The site on the addiction module toxin RelE, from the Bacteroidota/Chlorobiota group, posed a mixed chemical problem. Hydrophobic side chains on a helix and a strand lay among lysine, arginine and glutamate, so a binder had to cover a greasy surface while accommodating the charges around it. The binder here was a nanobody. All structures and outcomes below were predicted by computer, with no experimental check.

Target sequence: MAKRVIWSHQAHINRKEILQYWNERNKSNQYSRKLNELIKNAVIQISIFPKIGIPTDFEDVRCKTLKDYRIFYKEESDTISILSIWDCRKNPDEIKKIL

Starting nanobody: QVQLQESGGGLVQAGGSLRLSCAASGTTSNINFMGWYRQAPGKERELVAGIFRNGSTLYADSVKGRFTISRDNAKNTVYLQMNSLKPEDTAVYYCAVIRVRLFGNSMIFYYWGQGTQVTVSS

In silico complex, binder last:
């Protein structure tokens, strides 16, 4: 029914760095807690609707937008792998290096 | 460790209304998503409606405008108001609860009710 979701090491790093950025910028965890909740909801949506994201140039990799971020994920037979969370304000050429 | 109790199903004439409710008990902190799926005979279980902890909702296209989902966070209870019912809405309706834990690998935990029959006669 719903697929198992696995986070890559890169995606865990991305999430932690994003949340730390907002904690440091705001000197508060209020926004980062809200953002983390939105990340959880996006992962739930992906698990329910694996085709919700837009196809990418990489085989079987889709992208779901969340605020200024893009969540890249890959659907396999019984799992969904969260590959990375990318800040849309960064140089797009650099995303090719981490995919 | 989430137990789900569904109520509100039954037989109704086309055009009528029913209200489903589902109360969650046990380990109910951090329930990220509550909702309903349905399964008609010979068909796969499909999402009908769901609601996230922050109030965001999801609806199947076939029920938009007719069904309304709502949530009482204090009671850990989700409600589905079903209006303008059609014979094609006939199915077993299952309450679903989803929790997300981000410790270690991301873990998504699915909990299901026993189901309640909804039958819409013409």
């Amino acid at each position: 029914m719903a697929k198992r979701v696995i986070w890559s090491h890169q995606a865990h790093i991305n999430r932690k760095e994003i949340l730390q950025y907002w904690n440091e910028r705001n000197k508060s965890n209020q926004y980062s807690r809200k953002l983390n909740e939105l990340i959880k909801n996006a992962v739930i949506q992906i698990s329910i609707f694996p085709k919700i994201g837009i196809p990418t140039d990489f085989e079987d990799v889709r992208c779901k937008t969340l605020k200024d971020y893009r969540i890249f994920y890959k659907e396999e037979s019984d799992t969904i792998s969260i590959l990375s969370i990318w800040d849309c304000r960064k140089n797009p050429d650099e995303i090719k290096k981490i995919l | 460790q989430v137990q789900l109790q569904e109520s509100g199903g039954g037989l109704v004439q086309a055009g009528g209304s029913l209200r489903l409710s589902c109360a969650a008990s046990g380990t109910t902190s951090n329930i990220n998503f509550m909702g309903w799926y349905r399964q008609a005979p010979g068909k796969e279980r499909e999402l009908v409606a769901g609601i996230f902890r922050n109030g965001s909702t999801l609806y199947a296209d076939s029920v938009k405008g007719r069904f309304t989902i709502s949530r009482d966070n204090a009671k850990n209870t989700v409600y589905l108001q079903m209006n303008s019912l059609k014979p094609e809405d006939t199915a077993v309706y299952y309450c679903a609860v989803i929790r997300v834990r981000l410790f270690g690998n991301s873990m998504i935990f699915y909990y299901w009710g026993q189901g309640t029959q909804v039958t819409v006669s013409s």

Residues are numbered sequentially along each chain, not by an antibody scheme. Mutations always refer to the nanobody, and each variant was built on and compared with the working design, meaning the best one so far.

## Variant 1: positions 33 and 110

F33Y with Y110R weakened the modelled interaction. In CDR1, Tyr33 covered the target's Ile44 and Ile48 as phenylalanine had. In CDR3, Arg110 stayed against the target's Ala2 but traded a hydrogen bond to Ser47 for one to the Ala2 backbone. Either change could have been responsible, and neither was kept.

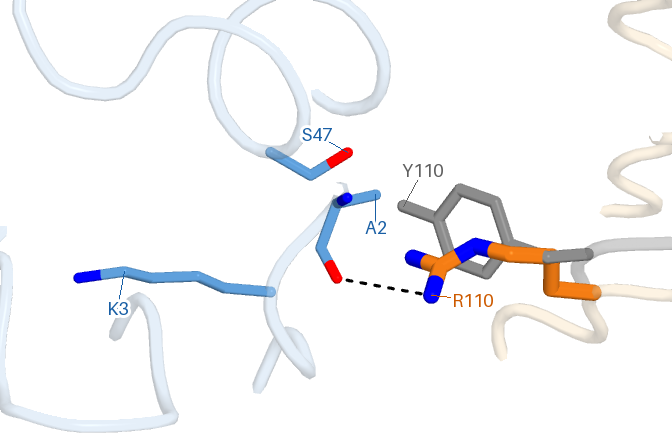
Y110R near the target's Ala2, Lys3 and Ser47, with the old side chain gray, the new one orange and target residues blue. In every panel, a dashed line is a polar contact in that particular model; the text goes by what most predictions agree on, which may be fewer bonds.

## Variant 2: position 104

G104S was predicted to be harmless. This CDR3 position only grazed the target's His12 before and after, suggesting that it mattered little. The nanobody's Tyr110 gained a hydrogen bond to the target's Lys3 backbone, but the working design stayed unchanged.

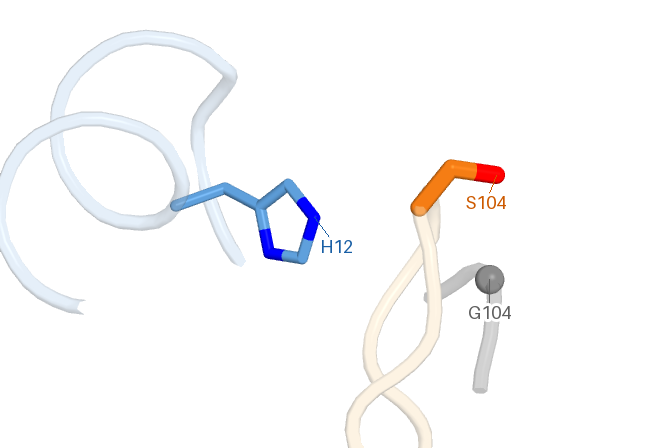
G104S beside the target's His12.

## Variant 3: positions 52 and 102

F52V plus L102Y was expected to hurt badly. Phe52 in CDR2 had rested on the target's Asn41, Ile44 and Gln45, and Leu102 in CDR3 on Trp7, Arg15 and Lys40. With both replaced, the nanobody could not be placed reliably, leaving no new contacts to interpret. The pair was dropped.

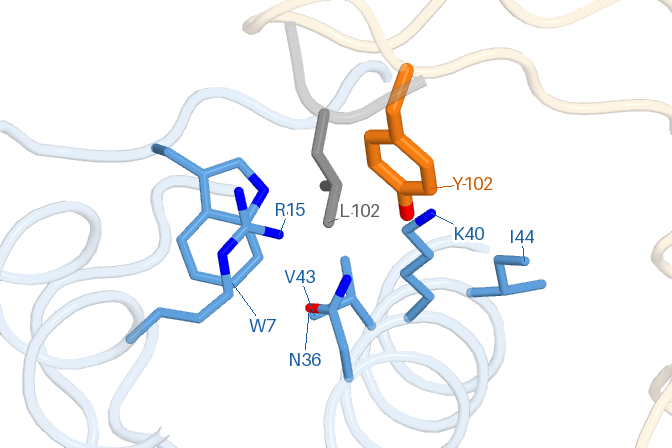
L102Y with the target's Trp7, Arg15 and Lys40 among its neighbours.

## Variant 4: positions 52 and 106

Combining F52N and S106I was predicted to be very harmful. No dependable binding arrangement emerged, and both were discarded. Ser106 had only brushed the target's Val5, so losing the Phe52 ring from the helix seemed the likelier cause.

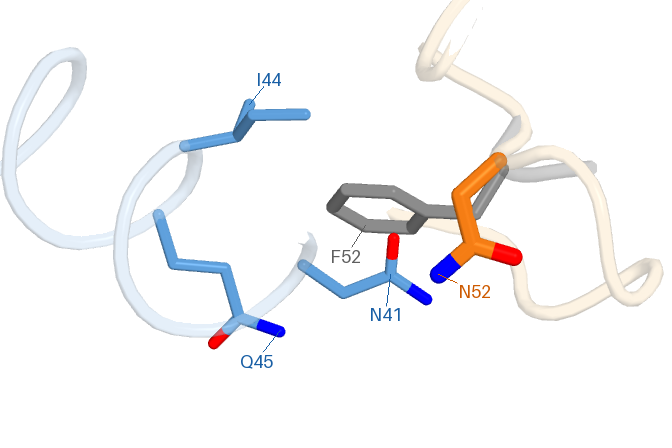
F52N, overlaid on the earlier pose, near the target's Asn41, Ile44 and Gln45.

## Variant 5: positions 98 and 106

I98R and S106R together made the modelled interaction far weaker. The complex became uncertain, and neither was retained. Ile98 in CDR3 had sat on the target's Ile44, a poor place in principle for a charge. Adding arginines near a site bearing Arg4 and Lys40 may also have caused repulsion.

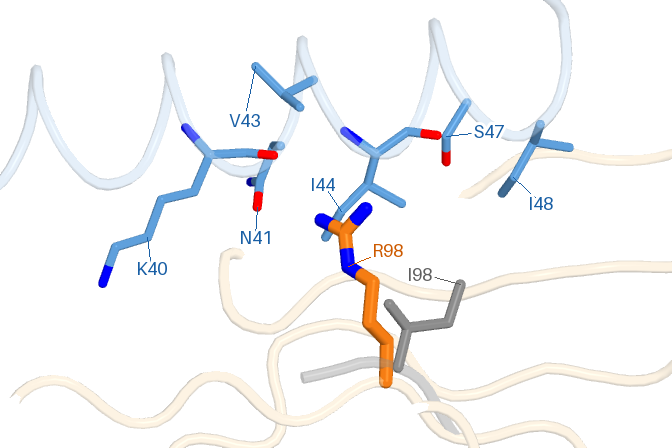
I98R, overlaid on the earlier pose, near the target's Lys40, Ile44 and Ile48.

## Variant 6: positions 33 and 53

F33Y with R53D was expected to hurt severely. Arg53 in CDR2 had formed a salt bridge with the target's Glu37, despite lying near the positive Lys40. Aspartate might have repelled Glu37, while Tyr33 brought a hydroxyl toward the target's isoleucines. Without a trustworthy pose, neither idea could be checked. Both mutations were abandoned.

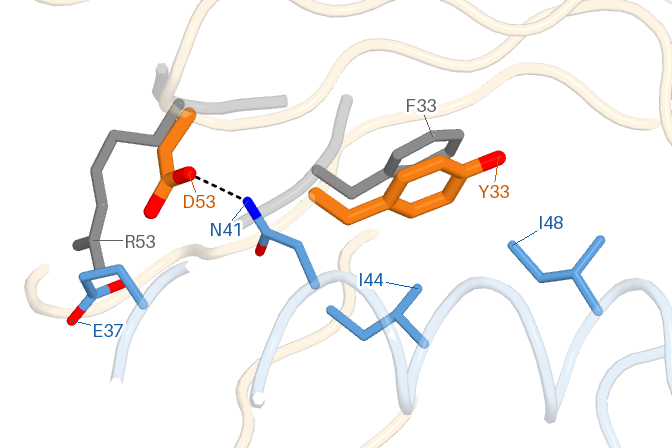
F33Y and R53D near the target's Glu37, Asn41, Ile44 and Ile48.

## Variant 7: position 106

S106G was predicted to be neutral. Serine had skimmed the target's Val5, and glycine lightly touched Trp7 and His12 as well. The nanobody's Asn105 gained a backbone hydrogen bond with Trp7. The serine side chain appeared dispensable, but glycine was not adopted.

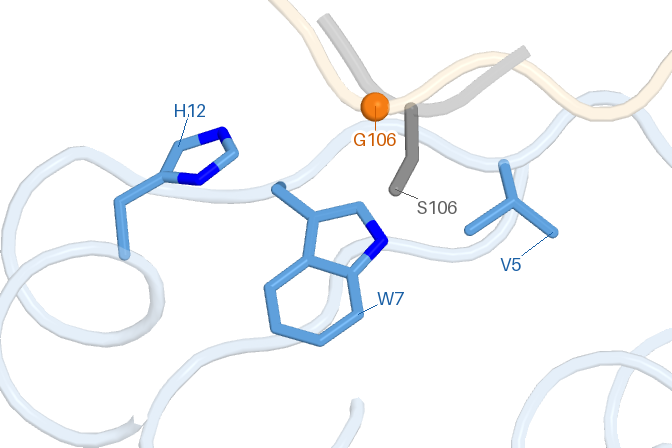
S106G by the target's Val5, Trp7 and His12.

## Variant 8: positions 33 and 102

The modelled interaction became much weaker with F33Y and L102I. Tyr33 preserved the phenylalanine's contacts, while Ile102 held on to the target's Arg15 and Lys40 but lost Trp7. Isoleucine branches closer to the backbone than leucine, which may have limited its reach, although Tyr33 could have shared the blame. The pair was rejected.

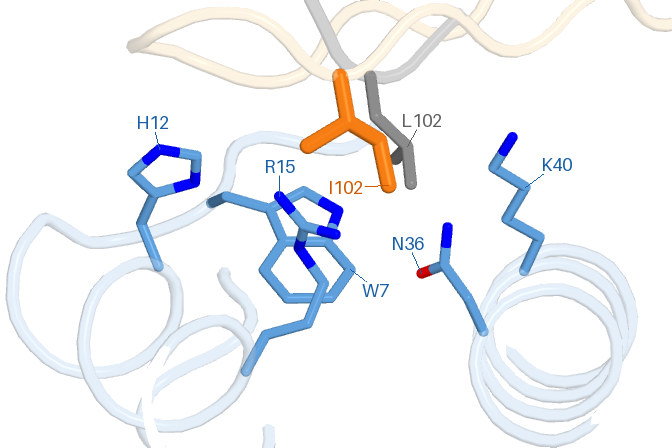
L102I near the target's Trp7, Arg15 and Lys40.

## Variant 9: position 102

L102F alone was predicted to be helpful. Phenylalanine met the same target residues as leucine: Trp7, Arg15 and Lys40. Its broad ring probably fitted better among the indole and the long positive side chains, which can interact favorably with aromatic faces. Phe102 entered the working design.

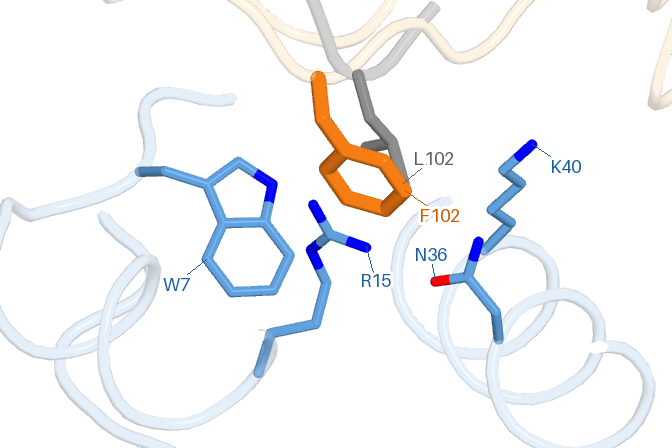
L102F among the target's Trp7, Arg15, Asn36 and Lys40.

## Variant 10: positions 52 and 110

F52Q paired with Y110H was predicted to do great harm. Phe52 had covered the target's helix, while Tyr110 had touched Ala2 and hydrogen bonded to Ser47 and the Lys3 backbone. No credible pose remained, as with the earlier Phe52 replacements, and the pair was dropped.

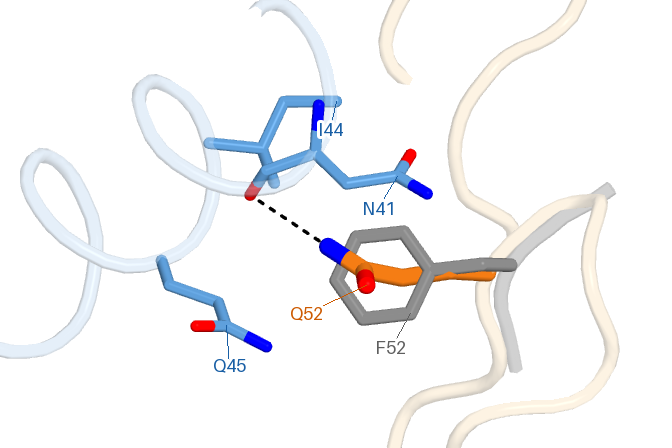
F52Q near the target's Asn41, Ile44 and Gln45.

## Variant 11: positions 104 and 110

G104H and Y110E left the modelled interaction about as strong as before. His104 just reached the target's His12. Glu110 gave up the tyrosine's hydrogen bonds to Lys3 and Ser47, but kept touching Ala2 and bonded to its backbone. The Ser47 bond thus looked nonessential, at least in this combination. Neither mutation was carried forward.

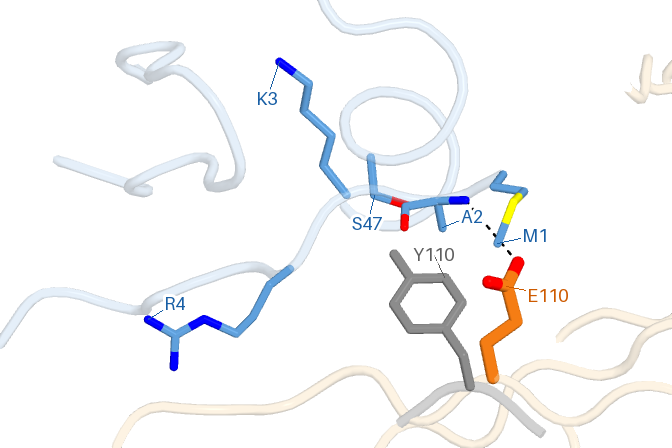
Y110E beside the target's Met1 through Arg4 and Ser47.

## Variant 12: positions 107 and 108

M107L together with I108L strengthened the modelled interaction. Met107 in CDR3 had made a backbone hydrogen bond with the target's Val5 and leaned on Trp7. Leu107 kept both and added packing against Val5 and Val43. Leu108 touched Val5, Val43 and Ile44, as isoleucine had. The pair probably filled the hydrophobic space between strand and helix more snugly, though their shares could not be separated. Both joined the working design.

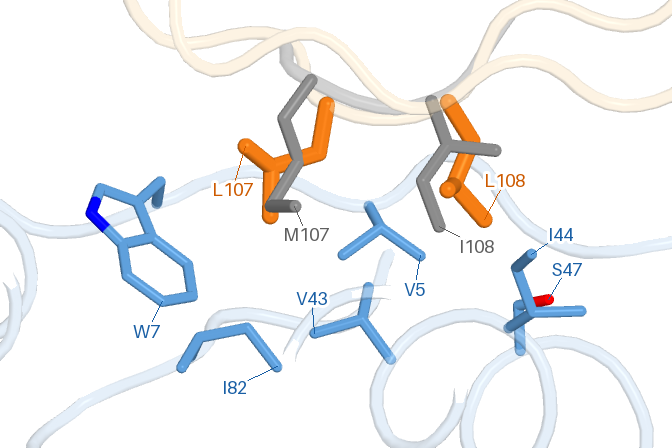
M107L and I108L near the target's Val5, Trp7, Val43 and Ile44.

## Variant 13: positions 108 and 110

L108R with Y110G was expected to hurt a great deal. Leu108's contacts with the target's Val5, Val43 and Ile44 vanished, as did Tyr110's with Ala2 and Ser47. Losses spread to the nanobody's Leu107 and its framework residues Arg45 and Leu47. Putting a charge on a greasy patch while deleting a nearby ring plausibly loosened this whole side. Both were discarded.

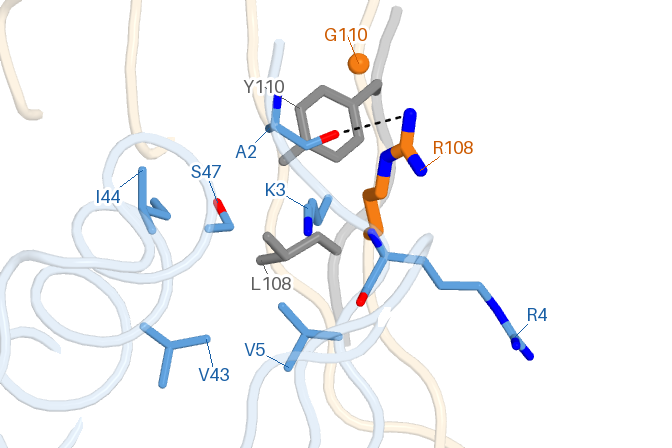
L108R and Y110G near the target's Ala2, Val5, Val43, Ile44 and Ser47.

## Variant 14: position 52

F52N by itself made the modelled interaction far weaker. The nanobody again had no reliable placement, this time with no second mutation to blame. A small amide apparently could not replace the ring spanning the target's Asn41, Ile44 and Gln45, even though that patch was partly polar. Phe52 stayed.

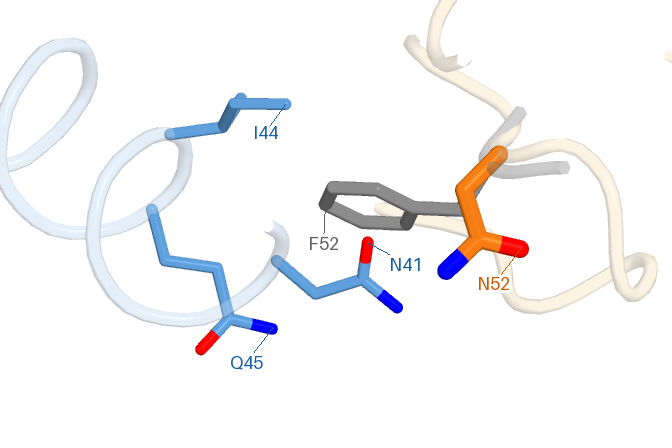
F52N, superimposed on the earlier pose, by the target's Asn41, Ile44 and Gln45.

## Variant 15: position 100

V100W was predicted to be harmful. Valine in CDR3 had touched the target's Lys40 and Ile44, whereas tryptophan kept Lys40, reached Trp7 and Val43, and left Ile44. The nanobody's Phe102 lost Lys40, its Leu108 lost Val43, and its Arg45 lost a backbone bond to Met1. The indole seemed to crowd out its neighbours, so valine was retained.

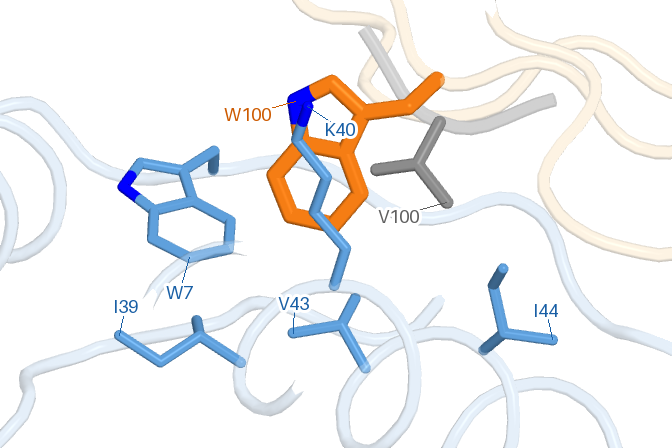
V100W among the target's Trp7, Ile39, Lys40, Val43 and Ile44.

## Variant 16: positions 32 and 106

N32D and S106E together were expected to help. Asn32 in CDR1 had only brushed the target's helix, and Ser106 its strand. Asp32 now formed a salt bridge with the target's Lys40, and Glu106 another with Arg4, although the nanobody's Leu108 slipped off Val43. Charge pairing at the rim was the likely benefit, but neither acid was tried alone. Both entered the working design.

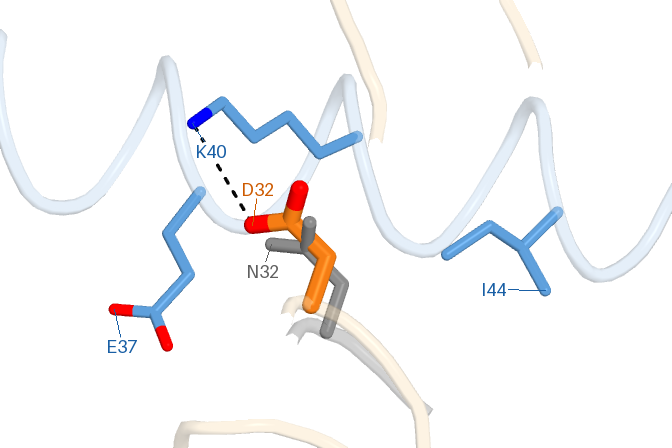
N32D near the target's Glu37, Lys40 and Ile44.

## Variant 17: positions 99 and 103

R99I plus F103E was predicted to be harmless. Neither CDR3 position contacted the target consistently, before or after. The nanobody's Arg53 was no longer close to the target's Lys40, but this brought no evident gain, and the pair was not kept.

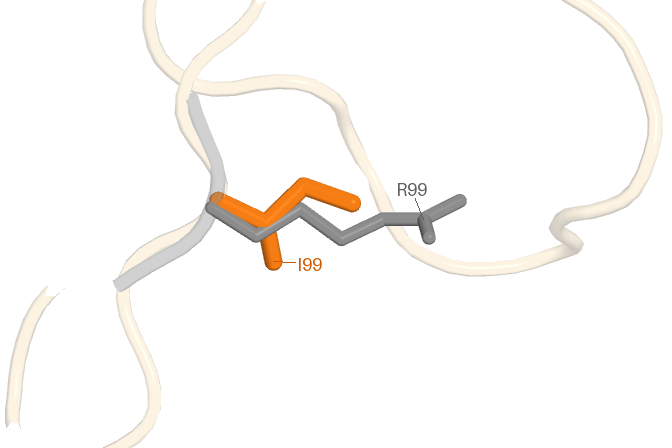
R99I, with no target residue near enough to show.

## Variant 18: position 57

T57L made no appreciable difference to the modelled interaction. Neither threonine nor leucine at this CDR2 position had a lasting target contact. The nanobody's Leu108 regained the target's Val43, but the working design stood.

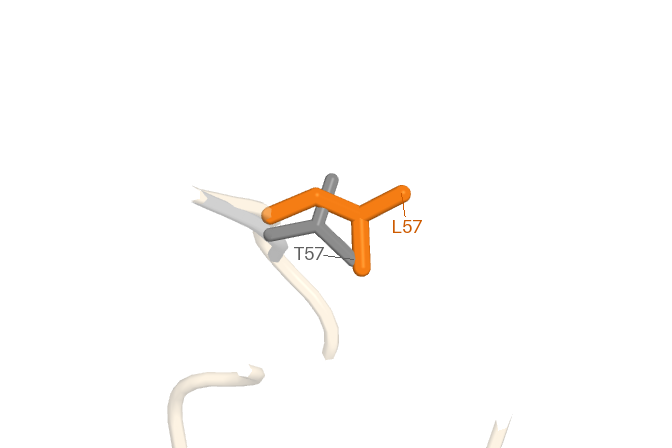
T57L, with no target residue within drawing range.

## The resulting design

The best design overall was variant 16, carrying N32D, L102F, S106E, M107L and I108L. Its modelled interaction was far stronger than that of the start, and its interface was predicted with confidence.

Final nanobody: QVQLQESGGGLVQAGGSLRLSCAASGTTSNIDFMGWYRQAPGKERELVAGIFRNGSTLYADSVKGRFTISRDNAKNTVYLQMNSLKPEDTAVYYCAVIRVRFFGNELLFYYWGQGTQVTVSS

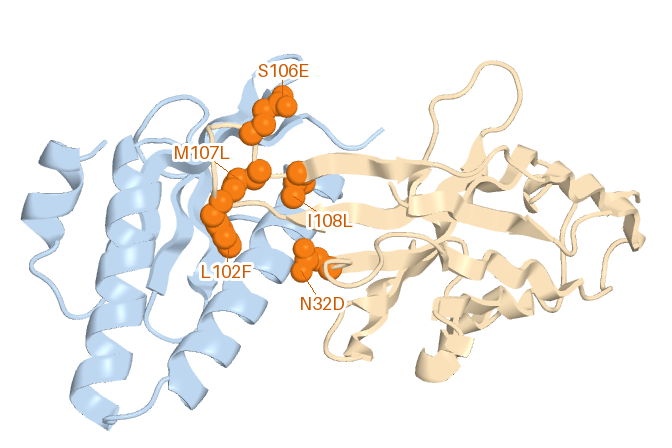
The final complex, with the target pale blue, the nanobody pale orange and side chains differing from the start as orange spheres.

## What the predictions favored

The predictions favored hydrophobic cover for the target's helix around Ile44, supplied by the nanobody's Phe33, Phe52, Ile98, Val100 and Leu108. Phe52 had the clearest support, since every variant replacing it lost its pose. Position 100 suited compact valine better than tryptophan, while position 102 preferred phenylalanine to leucine against the target's Trp7, Arg15 and Lys40.

Along the target's strand, the favored arrangement combined leucines at 107 and 108 with backbone hydrogen bonds from nanobody residues 105 and 107. At the rim, acids at 32 and 106 were jointly favored, facing the target's Lys40 and Arg4. Positions 57, 99, 103 and 104 tolerated the changes tried, as did 110 with glutamate.

The predictions argued most directly against a small polar residue at 52 and bulk at 100. Tyrosine at 33, aspartate at 53, isoleucine or tyrosine at 102, and arginine at 98, 106, 108 or 110 also appeared only in weaker predicted complexes, but always beside another mutation, so those warnings were less certain.